Interviewer: The target is a NadR/Ttd14 AAA domain-containing protein from the Microgenomates group, possibly a single domain of it.

Its sequence is: MKLIIIGPSLSGKTTLINELRKDNDFSISEMDELLTALNEGEYPLDVNYKNNVLVPQIIEKILDQKDIIFFTNTNYFSEKDLKNAKNTGFKIIQLDVDYQELMGRNLNRVNNENYEDMSPWLKGMLAYQNEIQKKGLVDEIIDANKPISETINHLKKYF

The starting design, a 68-residue minibinder, is: LKKEFAKVKTAEEVIALFDEFAEKASSKEERKRIMEAVFEVHGGDGPASYLLMEEVYKHLRYWDRKND

Backbone model:
């Protein structure tokens, strides 16, 4: 099984990872976790090193795997990277959350988790995801406005 | 802050300028104001604004965790 799951900010990606890890023997990796591990336990703050050295190395290693579920934010894989992943036999799955739900999740994080307000670029995030979808780079769009259990049920067809 | 951020265009340039100001900042509140200036200058409804702002936002989050 070769899956890339694009889980942008506020999509519930972390909750989904945690649920899948509970009762499964899946090889599950996530971009920020691997970046941290490769940078001696600290997220790489040198953005040039991250984007030009570490991210390309991680993508290359992930695409060489025989059996993996790989989680990433939308911005790490370029259009070329997504095309290469599909040519390697990966299915690209996007977690989709509508604007009103994103705004509600954003407000909850700001009020309860001391996060910075993301509202200035949430529409840009949706526009970018739609652009990737229109280019045929996404194999399945999952409605992540629904409970996580429904997302897991959708993924079972790939198991 | 806004005038300086208006002179730069790439995520790398924005982050480098952010780091310069953040290093001199004396409080989390001051760092928040720096980020707000970035949002006002570079925020928007298009994909390019998302790609830039997602990178900058993540940088701030991990910078704050490291210096917490």

What is the site like?

Designer: All structures and binding effects here are computed, not measured. The target offers a largely nonpolar patch around P120, W121, M125 and Y128, with acidic E116 on an adjoining loop. It also presents polar S9, D32 and N73, and a stretch carrying Y43, L45 and V47. The binder meets these mainly through its fourth helix. Each variant is built on the incumbent, the best design so far, and compared with it.

Interviewer: Rate K32R+P47I in the binder: helps, hurts, or neutral?

Designer: It is predicted to help, and becomes the incumbent. R32, in helix 3, adds a salt bridge to target E116, which lysine only rested against. I47, in helix 4, keeps proline's contacts with target A127 and Y128 and extends to E131. Either the charge pairing or the longer nonpolar reach could be responsible.

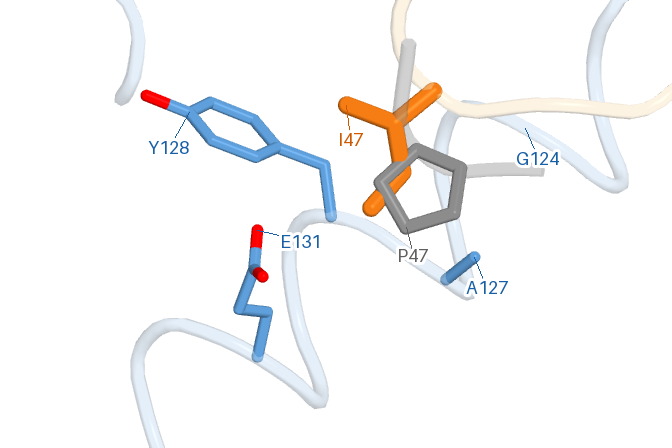
P47I is shown with the old side chain gray, the new one orange, and target G124, A127, Y128 and E131 blue. In every panel, a dashed line is a polar contact in that particular model; the description keeps to bonds found in a majority of the models.

Interviewer: Say whether R32Y+Y50V hurts or helps binding.

Designer: It hurts the predicted binding, so the incumbent stays. Y32 lies against target E116 and D117 but cannot form the salt bridge. In helix 4, valine keeps target G124 and M125 while losing W121 and Y128, probably because it is too short to span the patch.

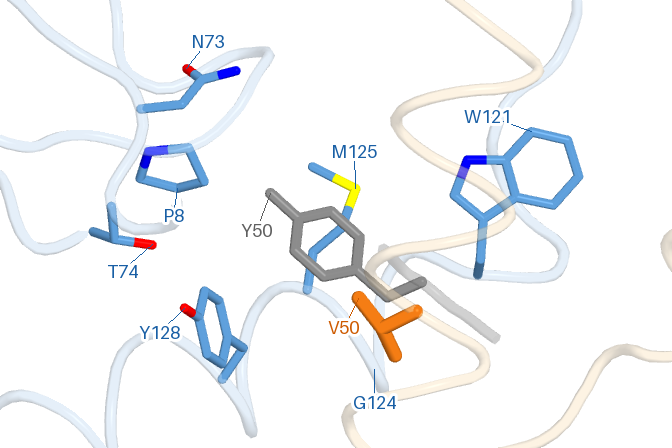
Y50V is shown with target W121, G124, M125 and Y128.

Interviewer: Would swapping the incumbent for K3E+M35Y improve our hit?

Designer: No, it is modelled as a lateral change and is not kept. Binder position 3, in helix 1, makes no lasting contact either way. In helix 3, Y35 trades methionine's contact with target E116 for hydrogen bonds to W121 and the D117 backbone. Binder F39 loses target W121, so gains and losses may cancel.

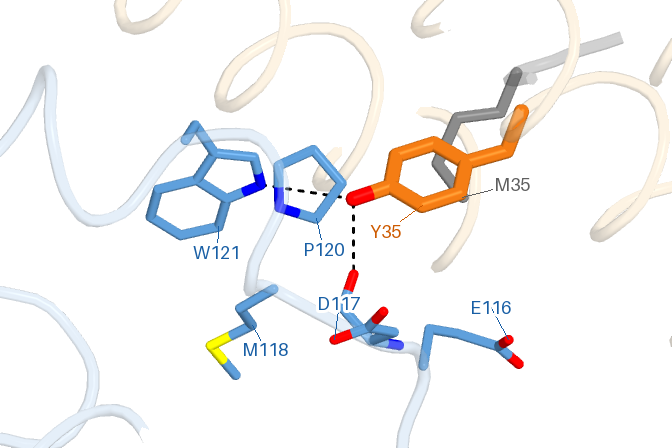
M35Y appears beside target E116, D117 and W121.

Interviewer: Does R32H+F39W leave binding unchanged?

Designer: Yes, predicted binding is about the same, and the incumbent remains. H32 still touches target E116, without the salt bridge. W39, in helix 3, covers target P120 and W121 just as phenylalanine does, so the larger ring finds no new partner.

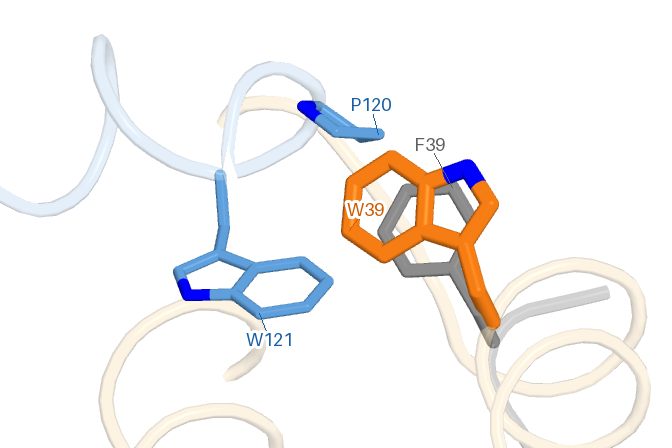
F39W is shown with target P120 and W121.

Interviewer: How do you rate Y50L+Y57W: helpful, harmful, or neutral?

Designer: Very harmful in the prediction, and it is dropped. In the incumbent's helix 4, Y50 spans target W121, G124, M125 and Y128, while Y57 meets target E116. The variant cannot be placed reliably on the target, so there are no new contacts to explain the fall.

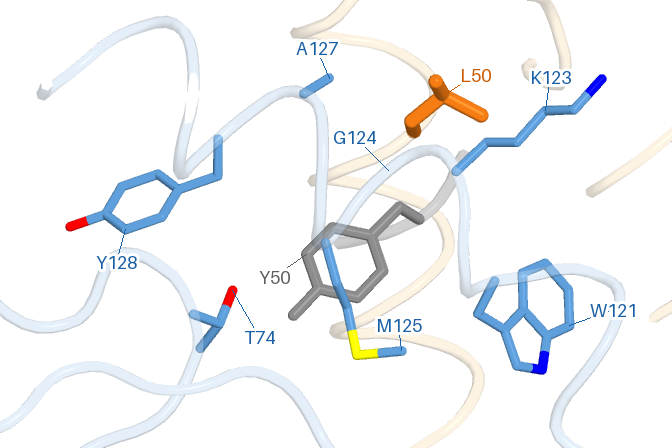
Y50L is drawn with target W121, G124, M125 and Y128.

Interviewer: Does M35A+L60E hurt or help?

Designer: It is expected to hurt, so neither substitution stays. Both original side chains lean on target E116. Alanine loses that contact, and E60, in helix 4, only grazes it. Binder R32 loses its salt bridge to E116, although binder R61 gains one. Lost packing and an acid beside an acid are both plausible costs.

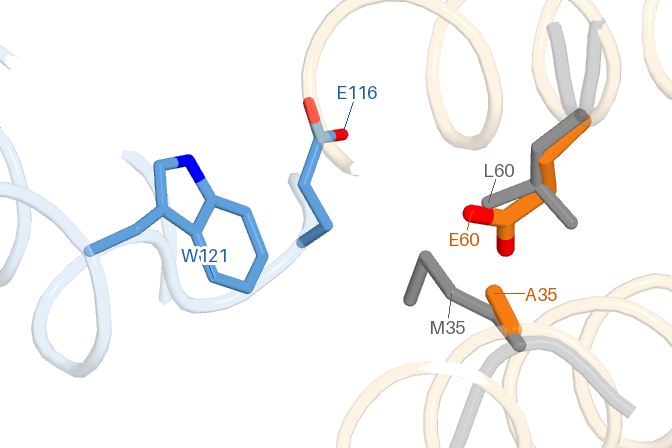
M35A+L60E is shown with target E116 and W121.

Interviewer: Would D19F+E54H be an improvement on the incumbent?

Designer: No, it is a large predicted setback. F19, in helix 2, settles against target V47, where aspartate only brushed L45. In helix 4, H54 hydrogen-bonds to target N75 in place of S9, and binder E55 and K58 lose their bonds to target Y43 and Y76. Histidine may upset this polar network, though F19 could share the blame.

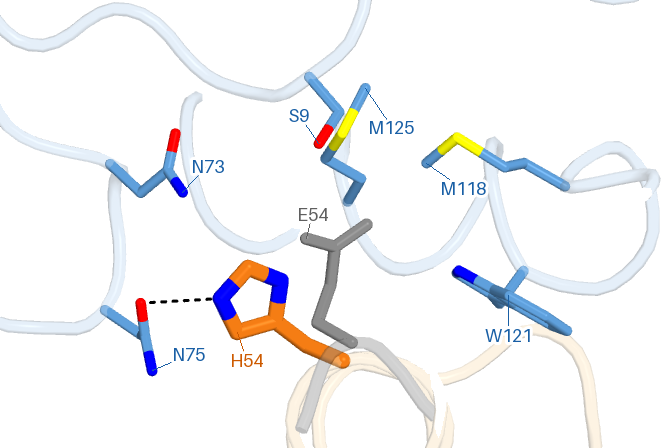
E54H appears among target S9, N73, N75 and W121.

Interviewer: Does Y50F+Y57F leave binding unchanged?

Designer: No, computed binding goes down, and the tyrosines stay. F50 keeps the old contacts and adds target T74, while F57 keeps target E116 and adds W121. Those contacts do not explain the decline. Removing the hydroxyls may shift the fit, since binder I47 loses target E131 and binder E55 loses its bond to target Y43.

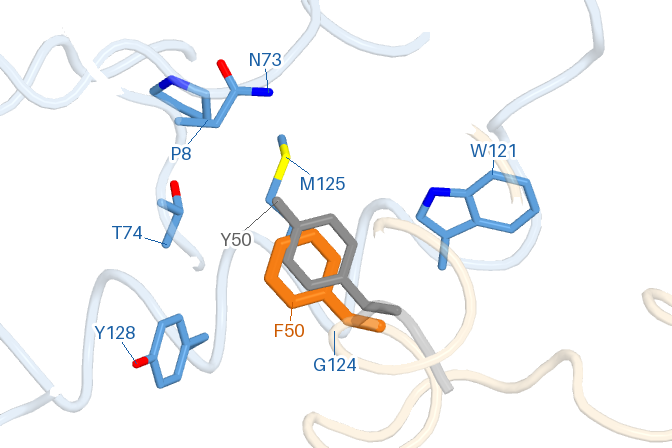
Y50F is shown with target N73, T74, W121 and Y128.

Interviewer: Rate Y50L+L60K: helps, hurts, or neutral?

Designer: It hurts, by prediction, and is set aside. K60 adds a salt bridge to target E116, but L50 no longer reaches target W121, and binder L51 loses target Y128. The new charge pair may be too little to make up for the missing aromatic ring.

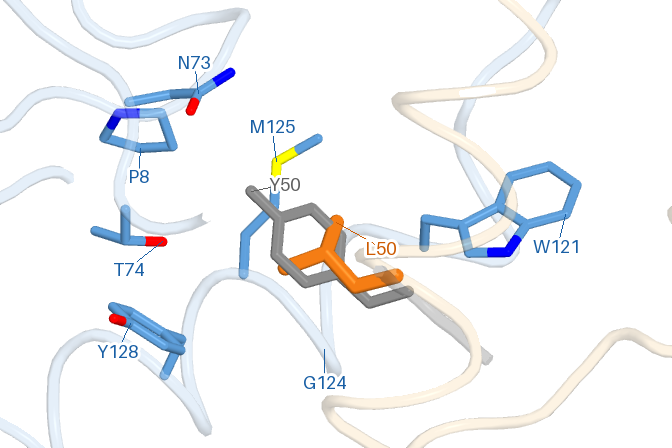
Y50L appears with target N73, W121, M125 and Y128.

Interviewer: Say whether E12L+F39I hurts or helps.

Designer: Neither, as modelled, so the incumbent holds. In helix 2, L12 rests on target V47, where glutamate only skimmed N48. I39 keeps target P120 but gives up W121. Together with the tryptophan variant, this suggests that binder position 39 accepts several bulky nonpolar side chains.

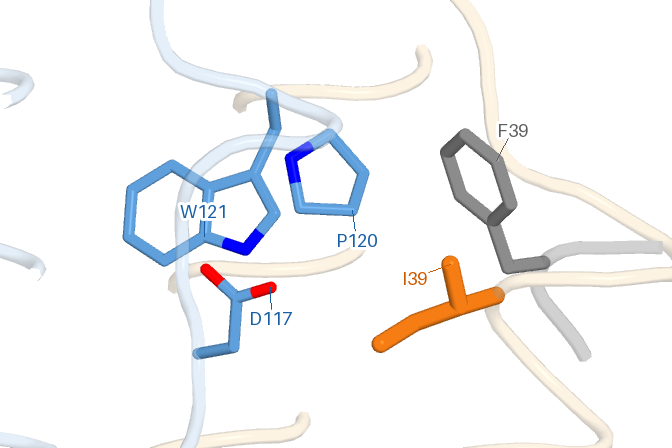
F39I is drawn with target D117, P120 and W121.

Interviewer: Would switching to M35R+H59F improve our hit?

Designer: No, the prediction is a setback. R35 forms a salt bridge with target E116 while binder R32 loses its own, so the arginines may compete for the same acid. In helix 4, F59 keeps target L45 but loses histidine's contact with Y43. Either change could be the costly one.

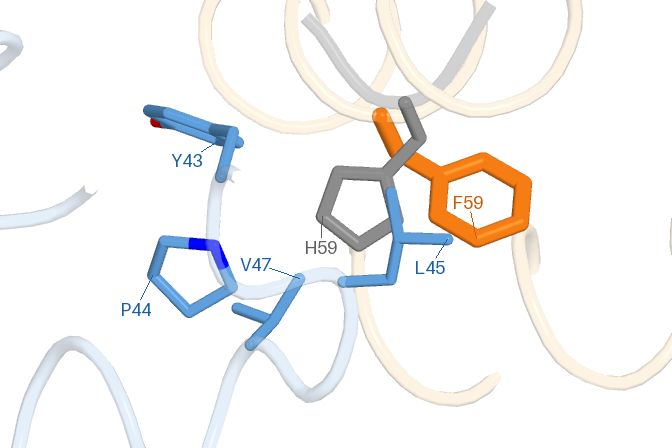
H59F is shown with target Y43, P44, L45 and V47.

Interviewer: Is binding unchanged by M53V+R65L?

Designer: No, predicted binding drops sharply, and the variant is discarded. Both positions are in helix 4. V53 touches target W121 as methionine does, and position 65 has no stable contact before or after, so their own contacts offer no explanation. Elsewhere, binder F39 and L51 lose target P120 and N75. Valine branches near the backbone and suits helices less well, which might disturb the fit.

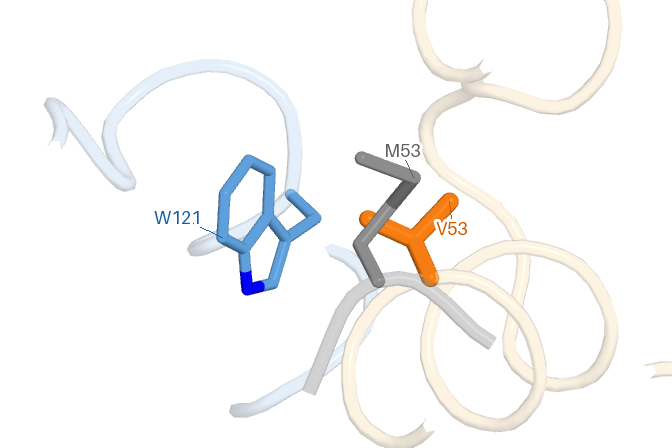
M53V appears beside target W121.

Interviewer: How does I47V+K58Q rate: helpful, harmful, or neutral?

Designer: Harmful, as computed, and it is not kept. The shorter valine no longer reaches target E131. K58, in helix 4, forms a salt bridge with target D32, hydrogen-bonds to Y76 and lies along Y43. Neutral glutamine makes only glancing contacts, probably lacking both the charge and the length.

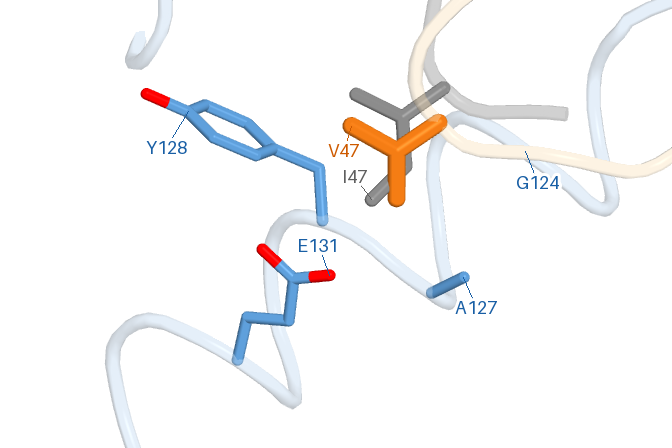
I47V is shown with target A127, Y128 and E131.

Interviewer: Does E23K+W63L hurt or help?

Designer: It helps the predicted binding and becomes the incumbent. K23, in helix 2, brushes target L45, where glutamate had no steady partner. L63, in helix 4, touches that same leucine more lightly than tryptophan did. The benefit may be indirect, because binder Y57 now nestles against target M118 and W121 and hydrogen-bonds to the E116 backbone. Neither substitution can be credited alone.

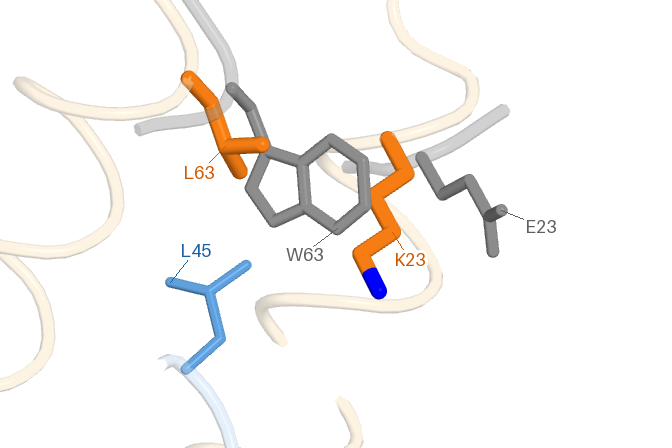
E23K+W63L is drawn with target L45.

Interviewer: Would replacing this incumbent with the H59Y+L60E variant be an improvement?

Designer: No, it is modelled as a major setback. Y59 keeps histidine's contact with target L45, but E60 loses leucine's hold on target E116. Binder R32, M35 and F39 also lose packing against the target. Repulsion from E116 would fit both variants containing L60E, though neither isolates it.

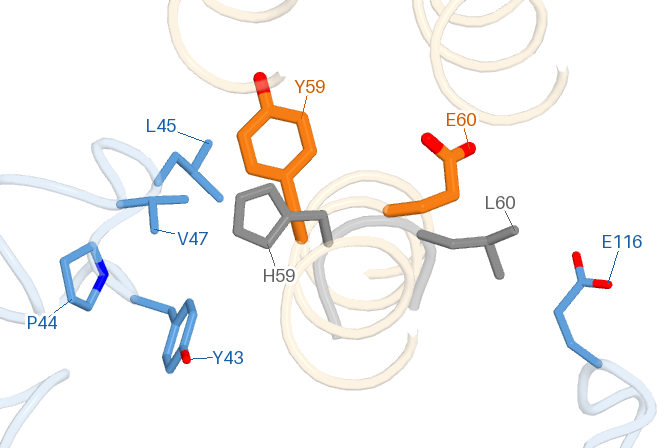
H59Y+L60E appears with target Y43, L45, V47 and E116.

Interviewer: Does E54N+K58I leave binding unchanged?

Designer: No, expected binding goes down, and the incumbent stays. E54 hydrogen-bonds to target S9 and N73, which the shorter asparagine scarcely reaches. I58 still meets target Y43 but cannot supply the salt bridge to D32 or the hydrogen bond to Y76. This polar region seems to prefer long, charged side chains.

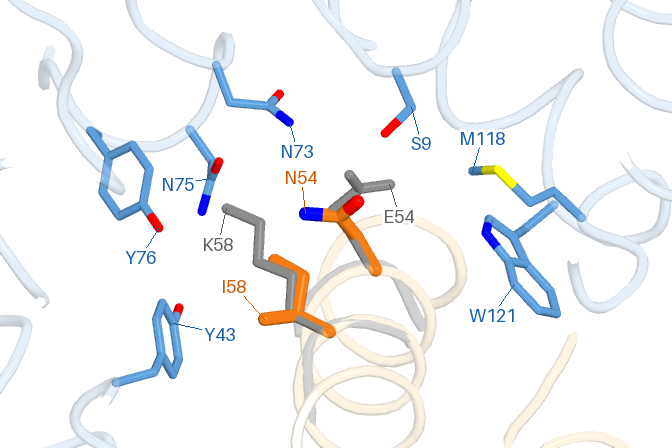
E54N+K58I is shown with target S9, Y43, N73 and Y76.

Interviewer: Which design comes out best overall?

Designer: The one carrying E23K+K32R+P47I+W63L. It is predicted to bind far better than the start, and its interface is modelled with confidence.

Its sequence is: LKKEFAKVKTAEEVIALFDEFAKKASSKEERRRIMEAVFEVHGGDGIASYLLMEEVYKHLRYLDRKND

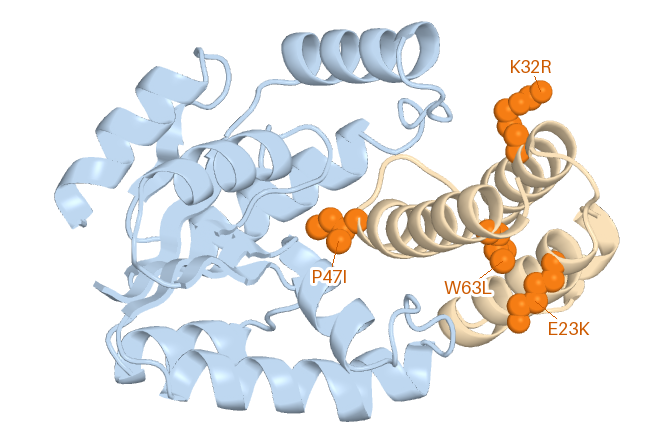
The whole final complex shows the target in pale blue and the binder in pale orange, with side chains that differ from the start as orange spheres.

Interviewer: What does this target want from a binder?

Designer: The predictions favor a fourth helix that combines aromatic packing with well-placed charges, though paired substitutions make each preference an inference. On the nonpolar side, they favor tyrosine at binder positions 50 and 57. In the final model, Y50 covers target G124, M125 and Y128 and hydrogen-bonds to N73, while Y57 engages target Y115, E116, M118 and W121. Binder M35, M53 and a bulky nonpolar residue at 39 gather around target P120 and W121, and isoleucine at 47 reaches target E131.

On the polar side, they favor binder E54 for target S9 and N73, binder K58 for target D32 and Y76, and binder R32 and L60 beside target E116. Binder E55 pairs with target K50, and binder Y62 covers target E42, Y43 and L45, though neither is varied. Binder H59 also rests on target L45, near which binder K23 and L63 are favored as a pair.

The predictions argue against shrinking Y50, removing the hydroxyls of both tyrosines, placing valine at 53 or an acid at 60, and giving up the charges at 54 and 58. They also warn against trusting an extra salt bridge to target E116 when it comes with the loss of existing contacts.